Substitutions in a minibinder against Thermodesulfobium ribosome-binding factor A

The target was ribosome-binding factor A from Thermodesulfobium: MSVKAERLKETIRKELAVLLYELKDVRIKSMVSIMELDMSSDHKNIKVWVSIYGDEKSKEETMKGLVSASRFLRGELARRIGLKYAPQILFAIDNSLERGDKIFEILKKIEH

The starting binder was: SRAARRRRRRLLRRIRRVLREMKKVVPDTDENRDLLRQIWELARKQDPDEIRRYVHAVEDVLVRLEARRRRAAQ

Predicted complex (target, then binder):
């Protein structure tokens, strides 16, 4: 991946982290962290791997909220960054941080 | 392996840098200083893949705290 593509990917990641924080969907009850962002070479598709802190019910509800917001996030992301195409955004769960549940508790206290 | 040790060192340097930036944006309290120290101690115990995931989680919170501060200034 080129230096330009890596910089764009980082910009998208940062803006998306803010946009996810701004979502008002009541189903989004848990802390969400972006673990990996995979962008297609034509910049038309973005797969966002997220880790979600909480029990399985909270994770399910949060995922439903994220999926429901995908179209809105697509539009907002493209508008804020000035992307030529509004990219399709797909969310996927990354469960690897279950061993690090303590990290989420600490971060929640810091962010609160 | 030698490559894994190098990757681990790079990731630890990265999380230390992110924690330093976070210290600048949170209130300077004993609680926050202790919480940041706990993150560092947790990270030091992990393999490189876990440290990388910690980096992302901490960076996301940093970005959100910075955005919150910008909105409050407006």
């Amino acid at each position: 991946m080129s230096v330009k593509a890596e910089r764009l990917k980082e910009t998208i990641r940062k803006e998306l982290a803010v946009l996810l924080y701004e979502l008002k969907d009541v189903r989004i009850k848990s802390m969400v962290s972006i673990m990996e962002l995979d962008m297609s070479s034509d910049h038309k598709n973005i797969k966002v791997w997220v880790s979600i802190y909480g029990d399985e019910k909270s994770k399910e509800e949060t995922m439903k909220g994220l999926v429901s917001a995908s179209r809105f996030l697509r539009g907002e992301l493209a508008r804020r960054i000035g992307l030529k195409y509004a990219p399709q955004i797909l969310f996927a769960i990354d469960n690897s941080l279950e061993r690090g549940d303590k990290i989420f508790e600490i971060l929640k206290k810091i962010e609160h | 392996s030698r490559a894994a040790r190098r990757r681990r060192r790079r990731l630890l340097r990265r999380i230390r840098r992110v924690l330093r930036e976070m210290k600048k944006v949170v209130p300077d309290t004993d609680e926050n200083r202790d919480l940041l120290r706990q993150i560092w101690e947790l990270a030091r115990k992990q393999d490189p893949d876990e440290i990388r995931r910690y980096v992302h989680a901490v960076e996301d919170v940093l970005v959100r705290l910075e955005a919150r501060r910008r909105r409050a200034a407006q």

All structures and outcomes described here came from computational prediction, and none was measured in an experiment.

In the first step, variant I39L showed a loss in predicted affinity and was discarded. In binder helix 2, Leu39 kept the packing against target Ile103, Ile106 and Leu107 and added Ile110, but binder Arg52 lost its salt bridge to target Glu36. The altered branching may have shifted the wider interface.

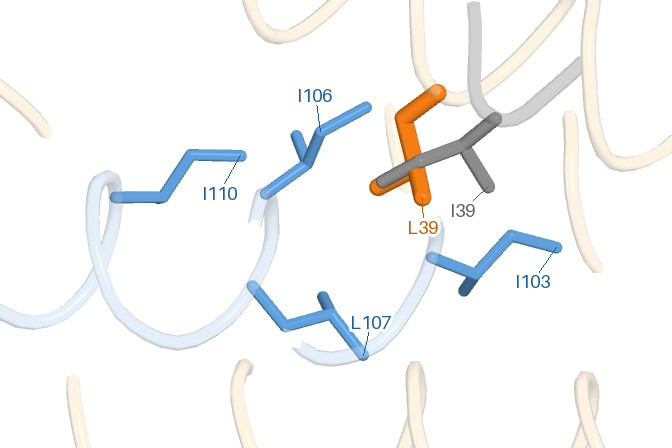
I39L near target Ile103, Ile106, Leu107 and Ile110, with the old side chain gray, the new one orange and target residues blue. Here and below, any dashes link polar atoms that lie close in one sampled model; the text goes by what most predictions agree on, which may be fewer bonds.

Following L42D, the modelled complex was about equally stable, and Leu42 was retained. Packing against target Lys102 became a salt bridge to the same residue. Lysine offers both a hydrocarbon stem and a charged tip, which may explain why either partner served.

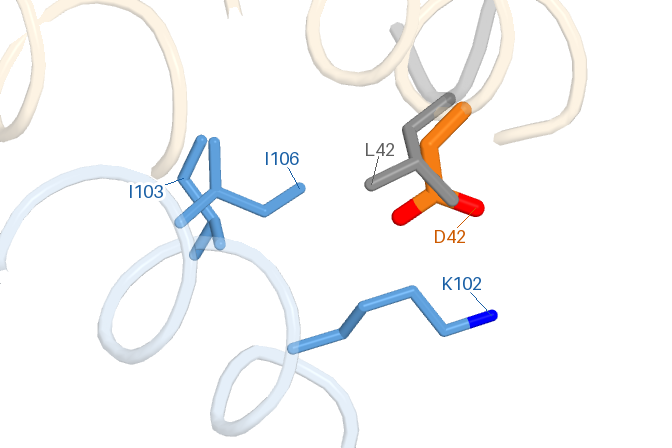
L42D beside target Lys102, Ile103 and Ile106.

When it came to R53K, in helix 3, predicted binding improved, and the variant became the parent sequence. Like arginine, lysine lay against target Met35 and Leu97 and hydrogen-bonded to Ser96, though it no longer packed against that serine. Its smaller tip may have helped binder Glu50 reach target Glu98, where new packing and a backbone hydrogen bond appeared.

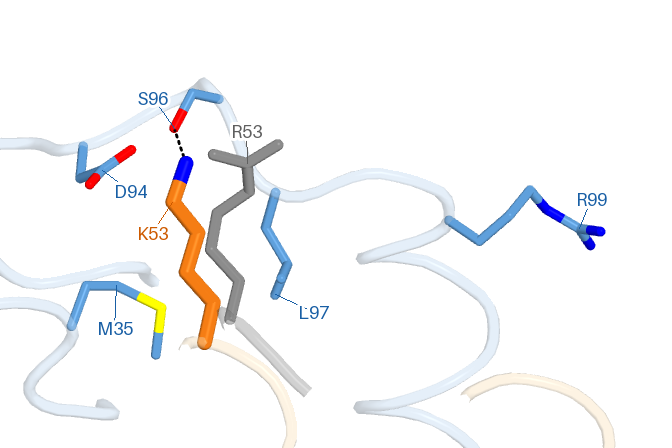
R53K among target Met35, Asp94, Ser96 and Leu97.

Variant K53H lost predicted affinity relative to this new parent sequence. Histidine preserved the contacts with target Met35, Ser96 and Leu97, so these did not explain the result. The cost may have arisen elsewhere, as binder Glu50 lost its hydrogen bond to target Glu98.

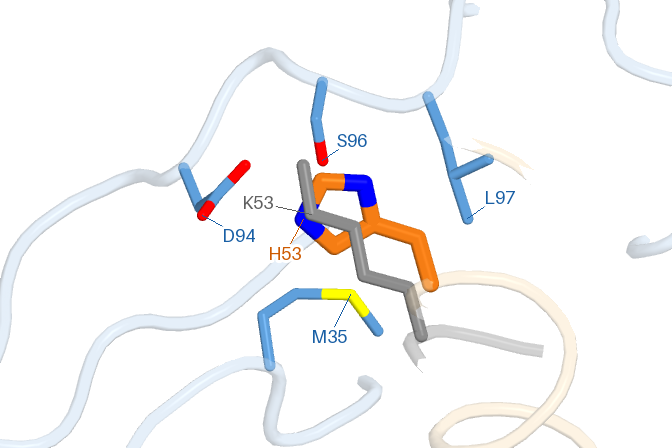
K53H among target Met35, Asp94, Ser96 and Leu97.

Following R68E, predicted stability was essentially unchanged, and Arg68 stayed. A hydrogen bond to the backbone of target Glu111 gave way to one with target Tyr21, apparently an even exchange despite the reversed charge.

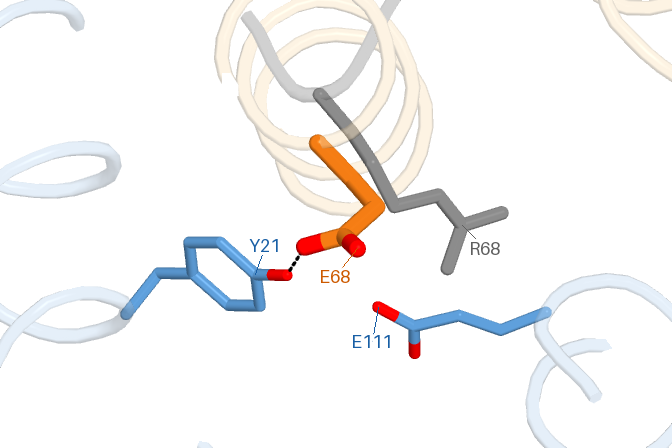
R68E with target Tyr21 and Glu111.

With H56Y, predicted binding worsened. Binder His56, in helix 3, had rested against target Arg13 and hydrogen-bonded to the Met35 backbone. The larger tyrosine packed against target Arg13, Ile34 and Met35 but lacked that bond, suggesting that extra surface could not replace a well-placed polar group.

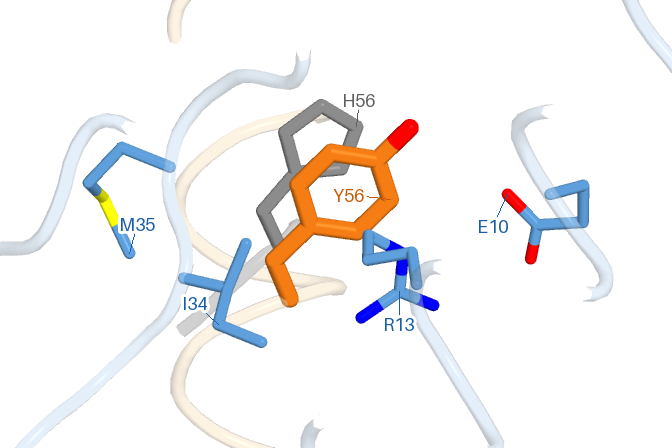
H56Y near target Arg13, Ile34 and Met35.

Variant K53M showed a loss in computed affinity. Methionine maintained the packing against target Met35 and Leu97 but had no amino group to bond with Ser96. As with histidine, the hydrogen bond from binder Glu50 to target Glu98 disappeared, so lysine may have supported both polar interactions.

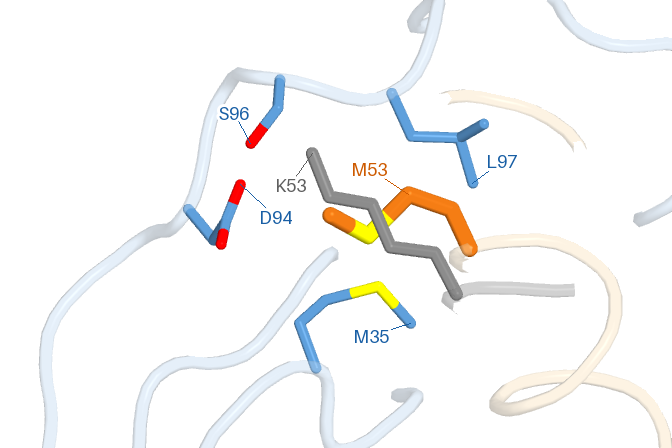
K53M among target Met35, Asp94, Ser96 and Leu97.

Following L42F, the modelled complex was less stable. The ring added target Arg99 to the existing contacts with Lys102 and Ile103, but binder Glu50 and Tyr54 lost their hydrogen bonds to the target Glu98 backbone. Its bulk may have displaced that loop.

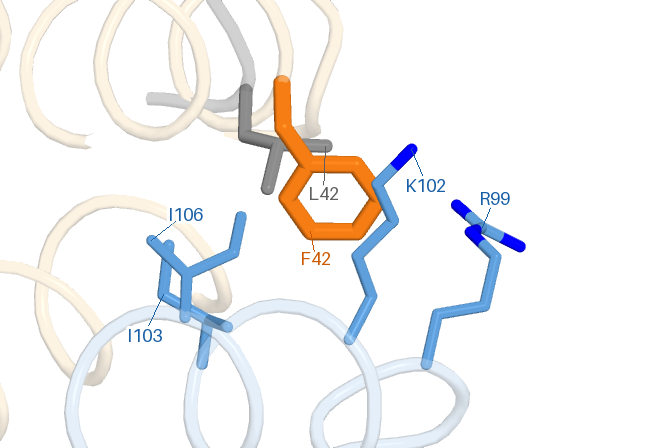
L42F beside target Arg99, Lys102 and Ile103.

As for D60Q, predicted binding improved, and the substitution joined R53K in the parent sequence. Glutamine gave up the salt bridge to target Arg13, kept the Ala17 contact and the hydrogen bond to the Ile34 backbone, and added packing against Arg13, Ser33 and Ile34. A closer fit to the target strand apparently outweighed the lost charge pairing, which included that of binder Glu59 with target Arg13.

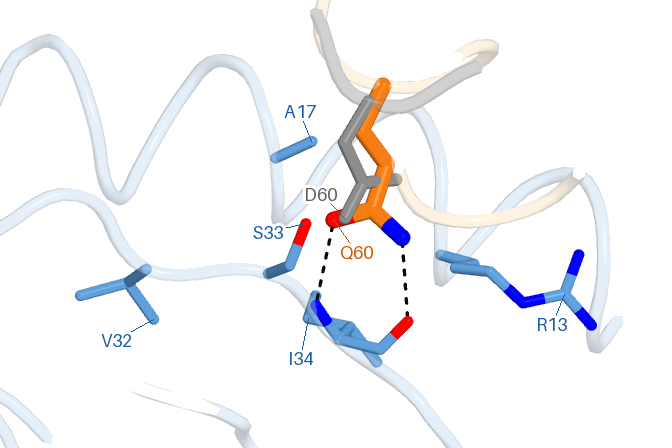
D60Q with target Arg13, Ala17, Ser33 and Ile34.

Variant H56I had lower predicted affinity. Isoleucine packed against target Met35 but lost both the Arg13 contact and the hydrogen bond to the Met35 backbone. Together with H56Y, this step suggested that histidine's hydrogen bond mattered more than added hydrophobicity.

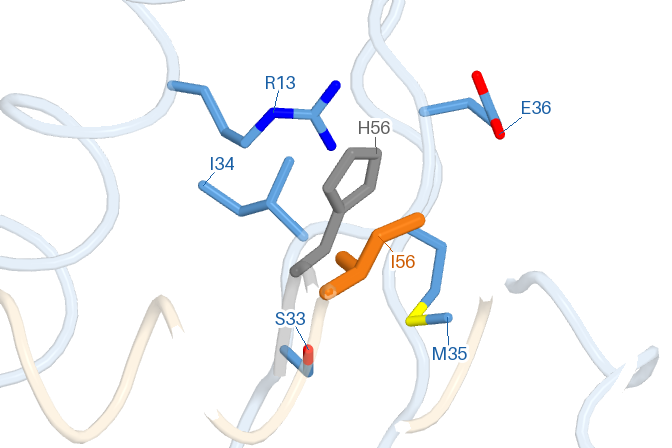
H56I near target Arg13, Ile34 and Met35.

Following V63I, the complex was predicted to be far less stable. Both side chains lay against target Lys14, so the local contacts did not account for so large an effect. Farther along helix 3, binder Glu50 lost its hold on target Leu97 and Glu98, possibly because the helix shifted.

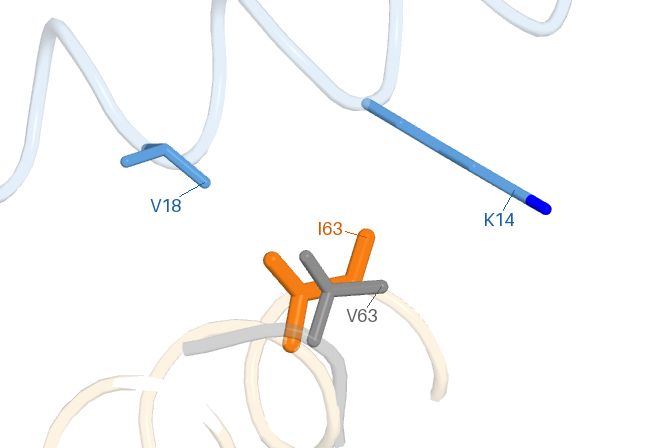
V63I beside target Lys14 and Val18.

When I39T, Y54K and Q60R were combined, predicted binding became far worse. In the parent sequence, Ile39 had contacted target Ile103 and Ile106, Tyr54 had covered target Leu97 and Ile103, and Gln60 had bonded to target Ile34. The variant could not be placed reliably on the target. Reduced hydrophobic packing and a positive charge near target Arg13 were plausible but inseparable causes.

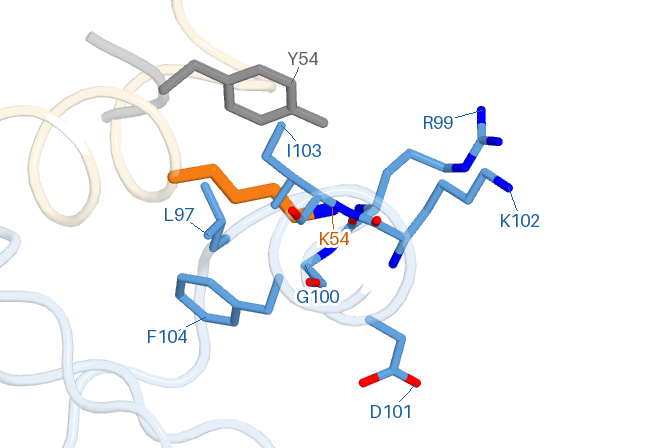
Y54K laid onto the earlier design's pose, near target Leu97, Gly100 and Ile103.

The variant carrying E50T, K53R and Y54W showed a large loss in predicted affinity. Binder Thr50 made no lasting target contact, Arg53 held target Met35 and Ser96 but not Leu97, and Trp54 retained only target Ile103. Release of the target's Leu97 and Glu98 probably contributed, although the share of each substitution was unresolved.

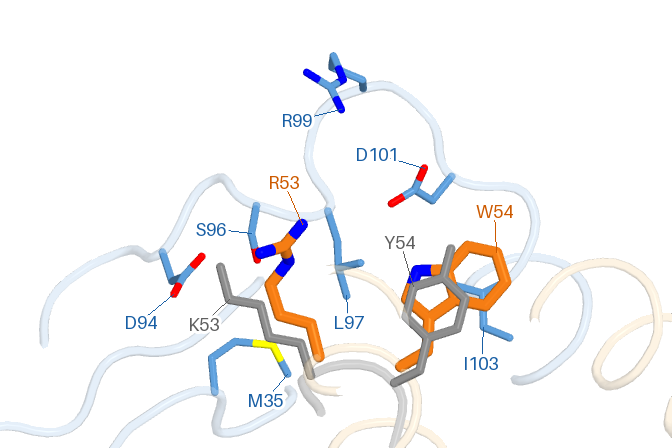
K53R and Y54W with target Met35, Ser96, Leu97 and Ile103.

Following L36S, the modelled complex was about as stable as before, and Leu36 was kept. Leucine had packed against target Ile110, whereas the small, polar serine only grazed it. That contact was perhaps dispensable, or offset by a new salt bridge between binder Lys53 and target Asp94.

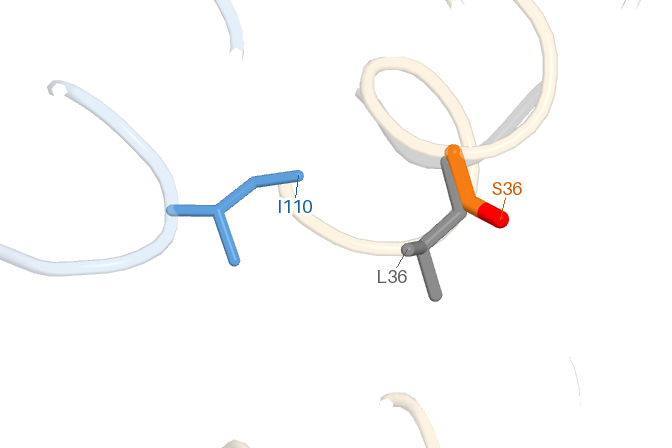
L36S beside target Ile110.

With K53P, V58A and V61A together, predicted binding worsened sharply. Binder Pro53 kept target Leu97 but lost Met35 and Ser96, while binder Ala61 kept target Leu107 but lost Glu111. Position 58 remained marginal to the interface. Proline may also have distorted helix 3, but its effect was not isolated.

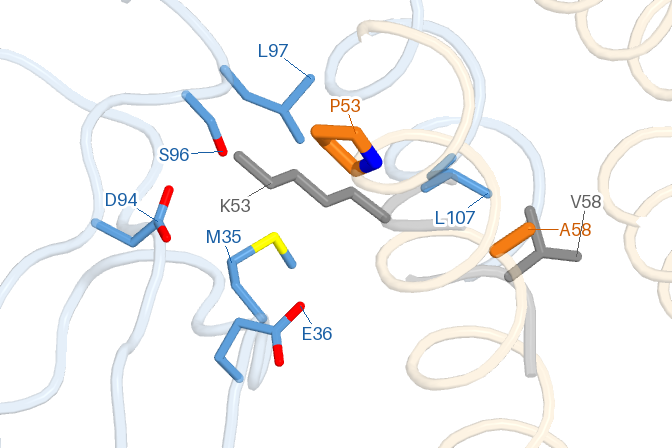
K53P and V58A with target Met35, Ser96, Leu97 and Leu107.

The variant combining L35V, R52V and A57G suffered a large loss in computed affinity. Binder Leu35 had packed against target Ile106, Lys109 and Ile110, Arg52 had paired with target Glu36, and Ala57 had lightly brushed the target's strand and helix. No dependable arrangement emerged for the variant, leaving shorter reach, lost charge and glycine's flexibility as possible explanations.

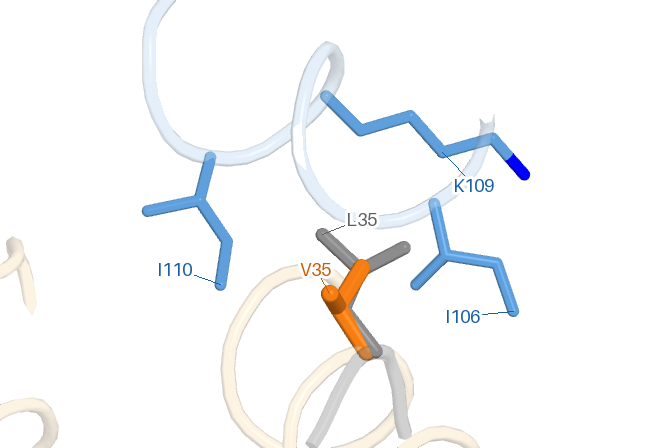
L35V beside target Ile106, Lys109 and Ile110.

Following M22I, A67L and R71E, the modelled complex was more stable, and all three entered the parent sequence. Binder Leu67 extended the packing from target Val18 to Tyr21. Binder Glu71 replaced a salt bridge to target Glu22 with packing and a hydrogen bond to Tyr21, while Ile22 in binder helix 1 largely withdrew from target Ile110. Better coverage of the tyrosine was a likely source of the gain, though no substitution was tested alone.

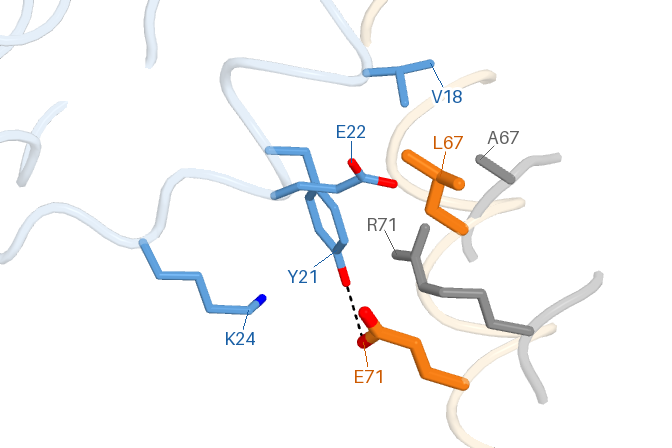
R71E and A67L with target Val18, Tyr21, Glu22 and Lys24.

When it came to Q60N, predicted binding became much worse. Asparagine preserved the contacts with target Ser33 and Ile34, including the backbone hydrogen bond, but lost Ala17, and binder Ile39 lost target Ile103 and Ile110. Since aspartate had also fared worse than glutamine, the longer side chain may have allowed better seating of the binder.

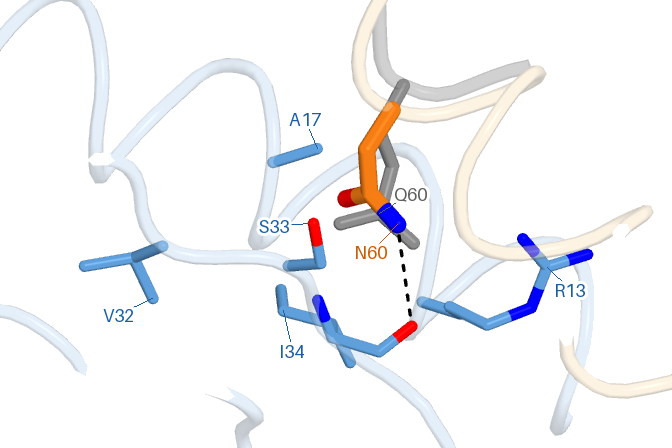
Q60N with target Arg13, Ala17, Ser33 and Ile34.

The variant with L35W, Q60V and R64K showed a large drop in predicted affinity. It altered binder residues that had engaged target Ile106, Lys109 and Ile110, the Ile34 backbone, and Tyr21 and Glu111, respectively. Valine's side chain cannot hydrogen-bond as glutamine's did, but the variant's placement was too uncertain to identify new contacts or a single cause.

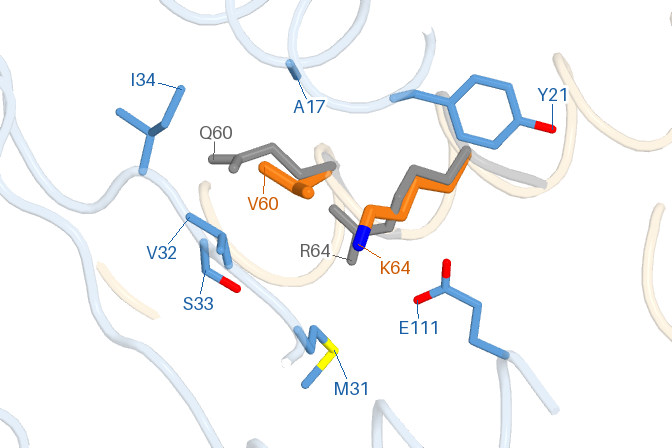
Q60V and R64K laid onto the earlier design's pose, near target Ala17, Tyr21, Ile34 and Glu111.

The best design carried M22I, R53K, D60Q, A67L and R71E, and was predicted to bind far better than the starting binder, through a confidently modelled interface. Its sequence was: SRAARRRRRRLLRRIRRVLREIKKVVPDTDENRDLLRQIWELARKQDPDEIRKYVHAVEQVLVRLELRRREAAQ

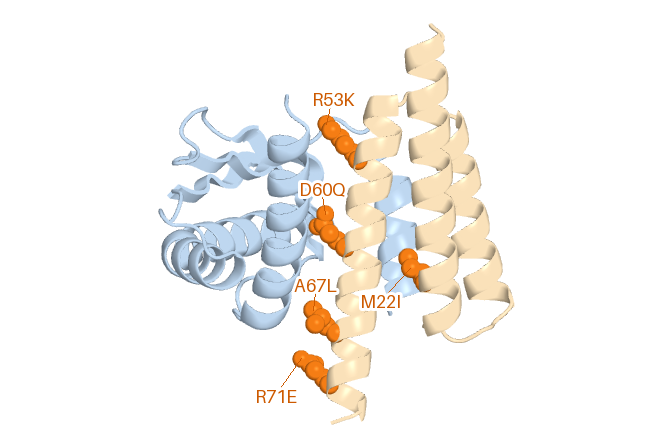
The final complex, with the target pale blue, the binder pale orange and side chains that differ from the start as orange spheres.

Overall, the predictions favored aliphatic side chains in binder helix 2, notably Leu35 and Ile39, against the target helix spanning Ile103 to Ile110. In helix 3 they favored residues that combined packing with hydrogen bonding: Lys53 at target Met35, Ser96 and Leu97, and His56 and Gln60 at the backbone of target Met35 and Ile34. Binder Glu50 and Tyr54 held the target loop around Leu97, while binder Arg64, Leu67 and Glu71 surrounded target Tyr21, with the arginine also pairing with target Glu111.

Binder positions 36, 42 and 68 tolerated serine, aspartate and glutamate, respectively. The predictions disfavored leucine at 39, added bulk at 42 or 63, tyrosine or isoleucine at 56, a shorter side chain at 60, and every tested alternative to lysine at 53. Extra hydrophobic contact was generally a poor trade when it cost hydrogen bonds to the target backbone.